# A nanobody against a DUF2642 domain-containing protein

The site on this DUF2642 domain-containing protein from Alkalihalobacillus poses a mixed chemical problem. Its strands expose hydrophobic side chains beside acidic groups, amides and open backbone, so a binder has to cover a greasy surface without stranding the polar atoms around it. All structures and binding effects here are computed predictions, and none is measured.

Target sequence: MTNRTKSRYASVADPFLLNRLHVSVGKNLIVQTKKDTLRGILVDVQPNLIVLCHYDEMVSVHLNQIIAILPQ

Starting nanobody: QVQLVETGGGLVQPGGSLRLSCTASGFIFSYKFATWYRQAPGKQRELVAVIFTEDDRTNYTDSVRGRFTISRDNTKNMVYLQMNSLKPEDTAVYYCNVRPGPSWGQGTQVTVSS

Backbone model:
Amino acid sequence: MTNRTKSRYASVADPFLLNRLHVSVGKNLIVQTKKDTLRGILVDVQPNLIVLCHYDEMVSVHLNQIIAILPQ
Amino acid sequence: QVQLVETGGGLVQPGGSLRLSCTASGFIFSYKFATWYRQAPGKQRELVAVIFTEDDRTNYTDSVRGRFTISRDNTKNMVYLQMNSLKPEDTAVYYCNVRPGPSWGQGTQVTVSS
Repeated sequence: MTNRTKSRYASVADPFLLNRLHVSVGKNLIVQTKKDTLRGILVDVQPNLIVLCHYDEMVSVHLNQIIAILPQ
Repeated sequence: QVQLVETGGGLVQPGGSLRLSCTASGFIFSYKFATWYRQAPGKQRELVAVIFTEDDRTNYTDSVRGRFTISRDNTKNMVYLQMNSLKPEDTAVYYCNVRPGPSWGQGTQVTVSS
């Protein structure tokens, strides 16, 4: 077992996931989290979180809570 | 390469107001949304406000809701951030961005201090 997915700065983020998220900025996403399913326009991608906008709500989602992302 | 230029920052007392402006030297960009970000020294940048061009719908982070207003003037190719009731924790460099659009500018410093 290696530490390539466990480093403190990248432990919650797959480099391929971040790249897919960056190309998805401006798109409407369905984000399945450990707790619930969220939808909205992806407006920001940071190393540890993303920001979605849905109607009048702006919500931050930590990458370590994400199970799956479905572009629309 | 064209960059966005932010202006309007400065030193202000708590409770004061500032209006930030953002443009790219008169170049008009077809974009889907515009944002303002801020970054204080040693902190991760924070998205502050978003405006969507389709319906001019706006969204704000909780810490600025009711105090800041993002707006745009399509005829002048400008994006604005009106900041009211400023607090010391609003101290940061403020950046605008448009998506899709040109590269980030150098930002404008806002300092709120008594």

Numbering runs sequentially along each chain, with no antibody scheme, and every change is in the binder.

At the start, binder F33, L47, V50 and F52 surround target V43. The binder's framework addresses a polar patch: Y37 hydrogen-bonds to target D44, R45 forms a salt bridge with it, and Q44 hydrogen-bonds to target Q46 and N48.

## K32Q/F52Y

K32Q/F52Y gives a large predicted loss. In the starting design, K32 in CDR1 hydrogen-bonds to the backbone of target G26, and F52 in CDR2 rests on target I41, V43 and C53. The variant has no reliable placement. Tyrosine may bring an unpaired hydroxyl onto that nonpolar patch, though the lysine's removal could also matter.

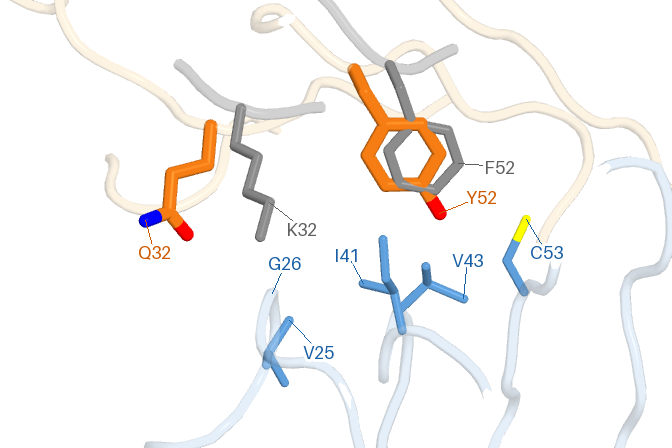
K32Q/F52Y near target V25, G26, I41, V43 and C53, with old side chains gray, new ones orange and target residues blue. Dashes in these pictures mark polar contacts in a single prediction; the text goes by what most predictions agree on, which may be fewer bonds.

## F52I/R99N

Predicted binding falls sharply with F52I/R99N. Isoleucine keeps target I41 and C53 but misses V43, plausibly because it lacks the ring's reach. In CDR3, N99 only grazes target V25 and G26, where arginine packed against V25. Binder Q44 also loses target Q46 and N48.

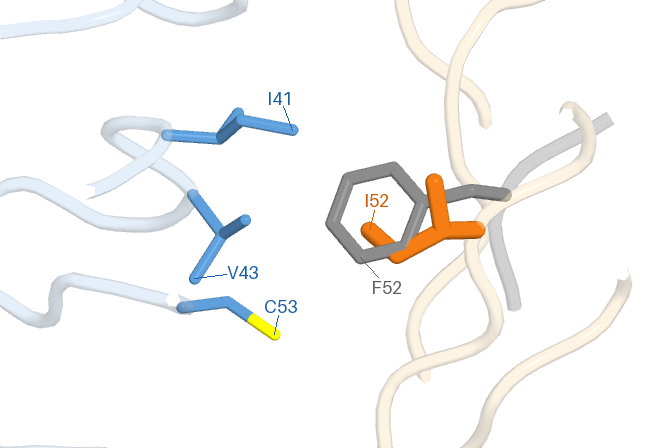
F52I beside target I41, V43 and C53.

## K32R/F33H

K32R/F33H brings a steep predicted loss, and the complex cannot be modelled with confidence. F33 in CDR1 ordinarily covers target V25, G26 and V43, and the smaller, more polar histidine may suit those valines poorly. Arginine keeps the charge at 32, but its own effect cannot be separated.

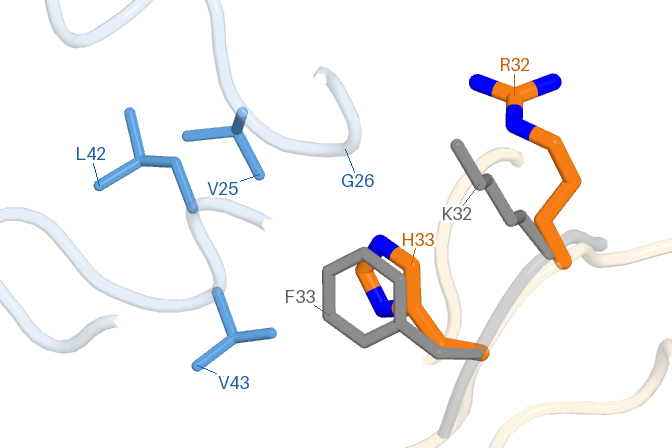
K32R/F33H laid onto the earlier pose, with target V25, G26, L42 and V43.

## R99S/P100G

R99S/P100G yields a predicted gain and becomes the best design so far. Arginine's packing on target V25 gives way to glancing contact from S99 and G100; the proline had no steady contact. Binder F33 loses target G26, and binder R45 loses both its salt bridge to target D44 and its hydrogen bond to the target V45 backbone. These contacts do not explain the gain. A smaller, more flexible CDR3 may simply settle more easily.

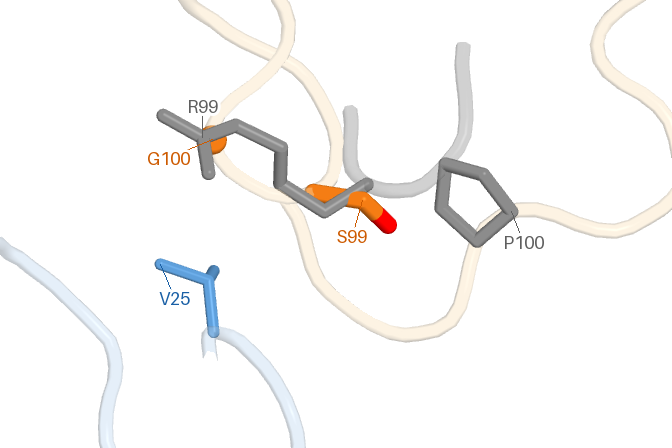
R99S/P100G next to target V25.

## K32H/F52Y

Set against this new best, K32H/F52Y is a large predicted loss. No dependable pose replaces the packing of K32 on target G26 and of F52 on target I41, V43 and C53. Tyrosine at 52 is suspect again, but again it comes with a change at 32.

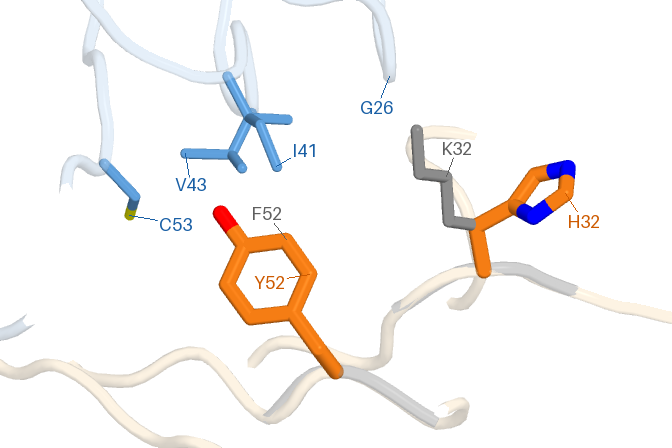
K32H/F52Y laid onto the earlier pose, with target G26, I41, V43 and C53.

## F33V/V50F/N59M

With F33V/V50F/N59M, the predicted loss is large. V33 touches target G26 instead of V25 and V43. In CDR2, F50 adds target C53 to valine's contacts with V43 and M58. M59 still packs nearby, but its side chain cannot substitute for the amide, and N59's hydrogen bonds to the backbone of target Y55 and E57 vanish. Binder Q44 loses its partners too. Any added packing appears insufficient to compensate.

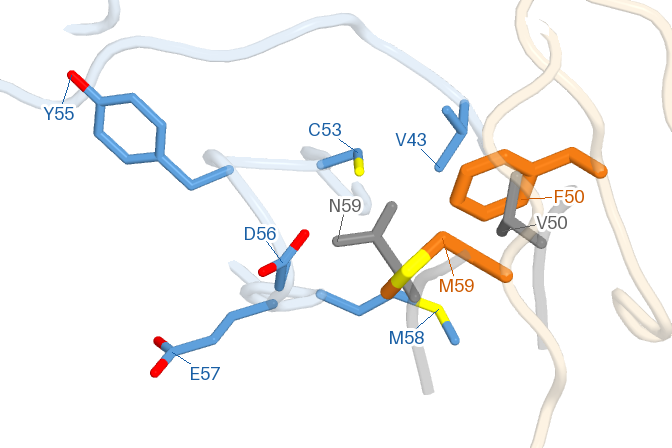
V50F and N59M among target V43, C53, Y55, D56, E57 and M58.

## F33Y/F52L/G100I

F33Y/F52L/G100I produces a severe predicted loss, leaving the binder's position uncertain. Both phenylalanines on target V43 are altered, one gaining a hydroxyl and the other losing its ring. Isoleucine also adds bulk where G100 only brushed target V25. Any of these could disturb the fit.

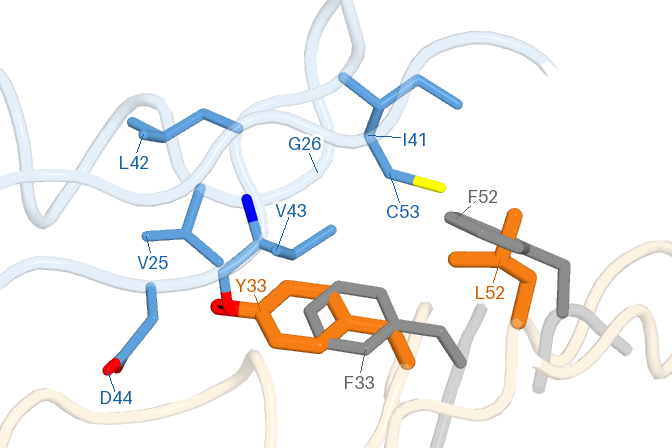
F33Y and F52L with target V25, G26, I41, L42, V43, D44 and C53.

## F52I/R57M/N59F

For F52I/R57M/N59F, computed binding drops heavily. I52 holds only target I41, while M57 in CDR2 packs on target Y55 as arginine did. F59 spreads along the target from C53 to M58 but gives up asparagine's backbone hydrogen bonds. Binder F33 regains target G26, and binder Q44 loses its contacts. Touching more residues seems a poor trade for specific polar pairing.

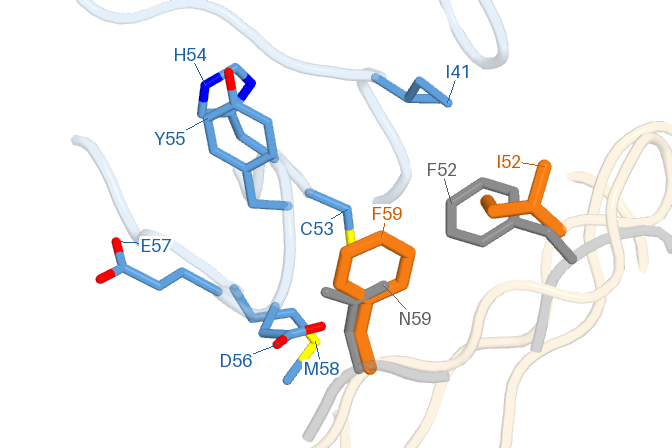
F52I and N59F with target I41 and the stretch from C53 to M58.

## F33W/F52Y/S99G

A large predicted loss follows F33W/F52Y/S99G, and no trustworthy pose emerges. S99 barely reached target V25, so suspicion falls more on the two enlarged rings. Their predecessors share target V43, and there may be little spare room around it.

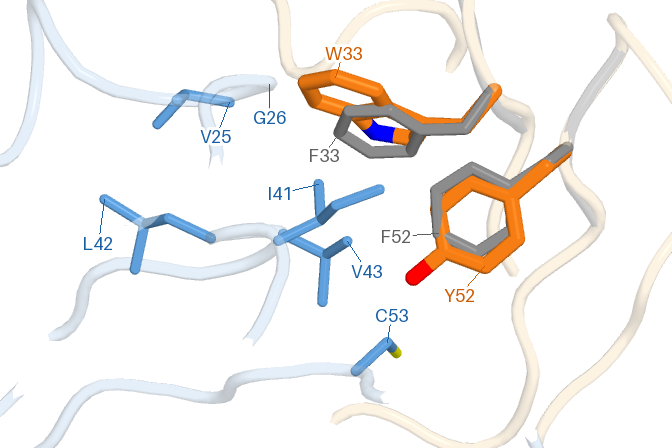
F33W and F52Y laid onto the earlier pose, with target V25, G26, I41, L42, V43 and C53.

## V50I/R57I

V50I/R57I also comes out as a large predicted loss. Although bigger than valine, I50 keeps target V43 and loses M58. I57 has no steady contact, whereas arginine lay against target Y55. The unchanged binder N59 loses its hydrogen bond to the target E57 backbone, suggesting that CDR2 shifts against this edge of the site.

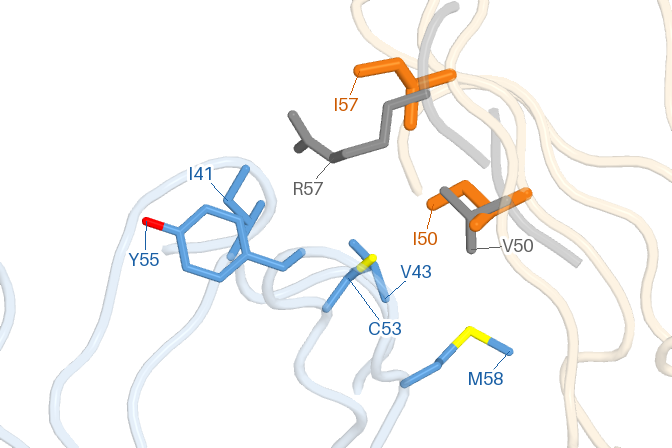
V50I/R57I near target I41, V43, C53, Y55 and M58.

## F33R/R57Y/N59L

The predicted loss from F33R/R57Y/N59L is severe, with no credible binding arrangement. A charge replaces the ring on target V25 and V43, tyrosine replaces the arginine on target Y55, and leucine removes the amide that suited the target backbone. The first and last look chemically costly, but neither is isolated.

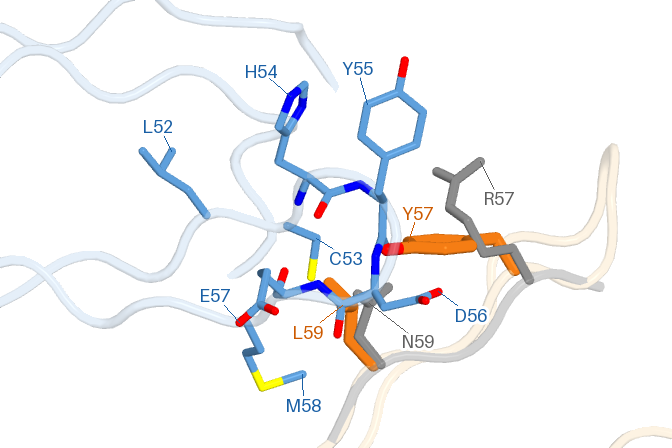
R57Y and N59L laid onto the earlier pose, along target L52 to M58.

## K32L/F33Y

K32L/F33Y leads to a large predicted loss. The model gives no assured pose in place of K32 on target G26 and F33 on target V25 and V43. A hydroxyl beside those valines may be unwelcome, as may the removal of the neighboring charge.

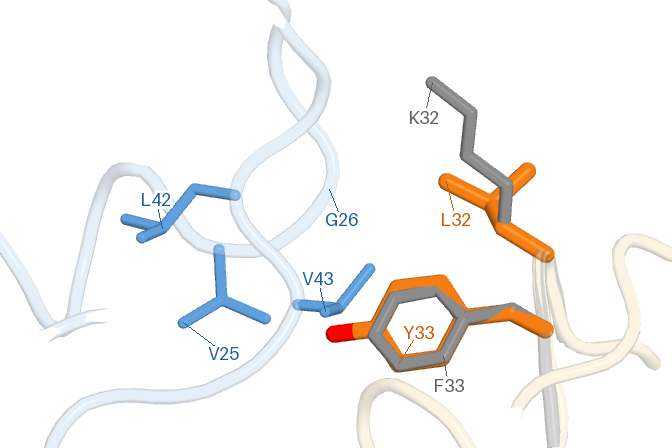
K32L/F33Y laid onto the earlier pose, with target V25, G26, L42 and V43.

## F29S/D55N

The pair F29S/D55N gives a predicted gain and joins R99S/P100G in the best design so far. Neither position 29 in CDR1 nor 55 in CDR2 touches the target steadily, before or after, so contacts offer no explanation. Loop shape may change, or removing a negative charge may help near target D56 and E57.

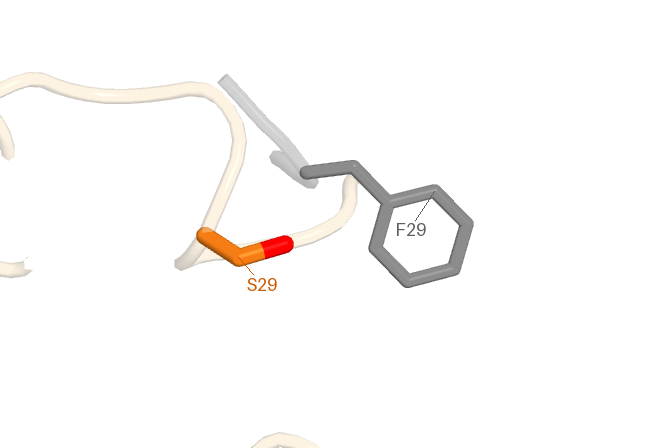
F29S, with no target residue close enough to draw.

## S99N/G101N

S99N/G101N registers a predicted loss and is not kept. N99 skims target V25 just as serine did, and CDR3 position 101 remains without steady contact. The cause is unclear, though the loop's own conformation could be involved.

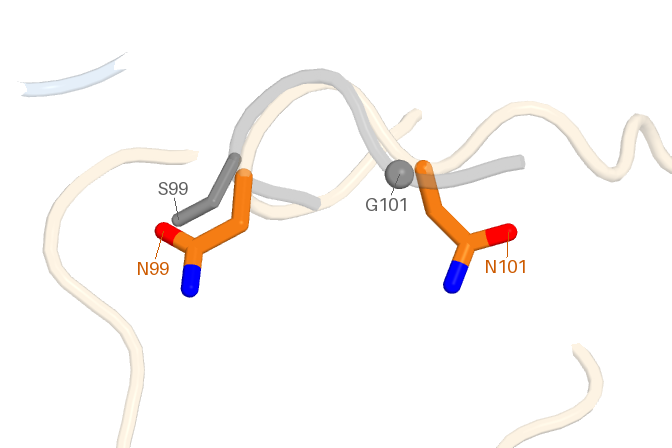
S99N/G101N, with no target residue close enough to draw.

## A34L/G101Q/P102L

A34L/G101Q/P102L makes a predicted gain and is carried forward. L34 in CDR1 and Q101 have no steady target contact, like the residues they replace. L102 in CDR3 now brushes the helical target residue H22, which proline did not, and binder L47 recovers its packing on target V43. The binder may sit slightly better, but no single change can take the credit.

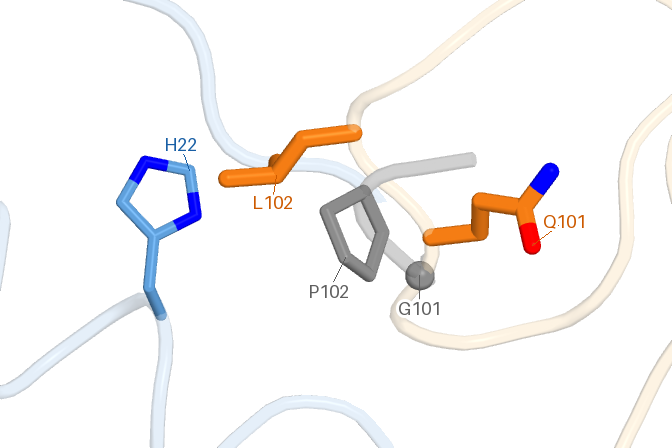
G101Q and P102L near target H22.

## F52K/N59G

F52K/N59G results in a large predicted loss. K52 keeps target I41 and hydrogen-bonds to the target Y55 backbone, but leaves V43 and C53. G59 loses asparagine's hydrogen bonds and barely meets target D56 and M58. Binder F33 picks up target G26, while binder Q44 again lets go of target Q46 and N48. One new hydrogen bond apparently cannot offset the missing ring and amide.

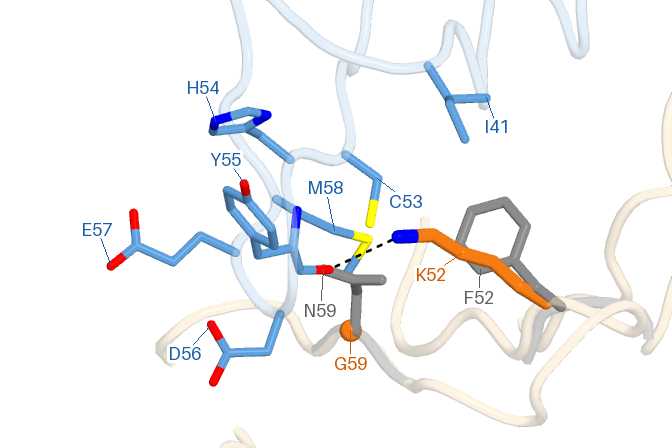
F52K/N59G with target I41 and the stretch from C53 to M58.

## The final design

The best design overall combines R99S/P100G, F29S/D55N and A34L/G101Q/P102L. It shows a large predicted gain over the start, and its interface is modelled with confidence.

Final sequence: QVQLVETGGGLVQPGGSLRLSCTASGFISSYKFLTWYRQAPGKQRELVAVIFTENDRTNYTDSVRGRFTISRDNTKNMVYLQMNSLKPEDTAVYYCNVSGQLSWGQGTQVTVSS

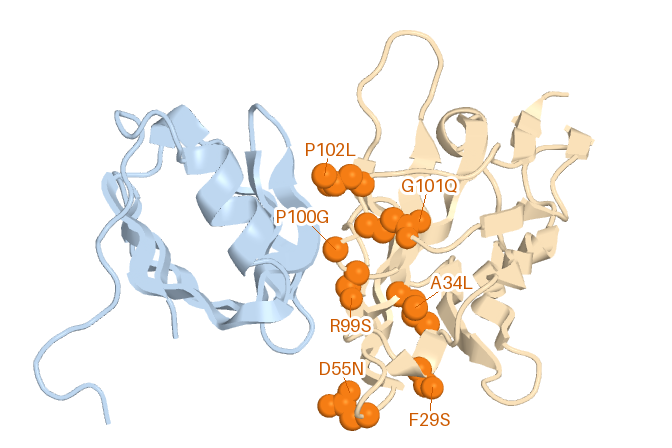
The final complex, with the target pale blue, the binder pale orange and side chains that differ from the start as orange spheres.

## What this target wants

The predictions favor close nonpolar cover for target V43 and its neighbors. Binder F33 spans target V25 and V43, and F52 spans I41, V43 and C53. Aliphatic binder L47 and V50 fill in over target V43 and M58, and K32 lies against target G26.

Around that core, they favor well-placed hydrogen-bonding groups. Binder N59 pairs with the backbone of target Y55 and E57, Y37 with target D44, and Q44 with target Q46 and N48. Binder R45 bonds through its backbone to target Q46, and R65 reaches the backbone of target D56. The starting salt bridge appears dispensable.

The predictions argue against resizing the two phenylalanines, making them polar, enlarging V50 or removing the N59 amide. Every variant altering binder position 32, 33, 50, 52, 57 or 59 gives a large predicted loss, though always with other changes present. The predicted gains come from loop positions at or beyond the rim of the interface, with those core side chains left intact.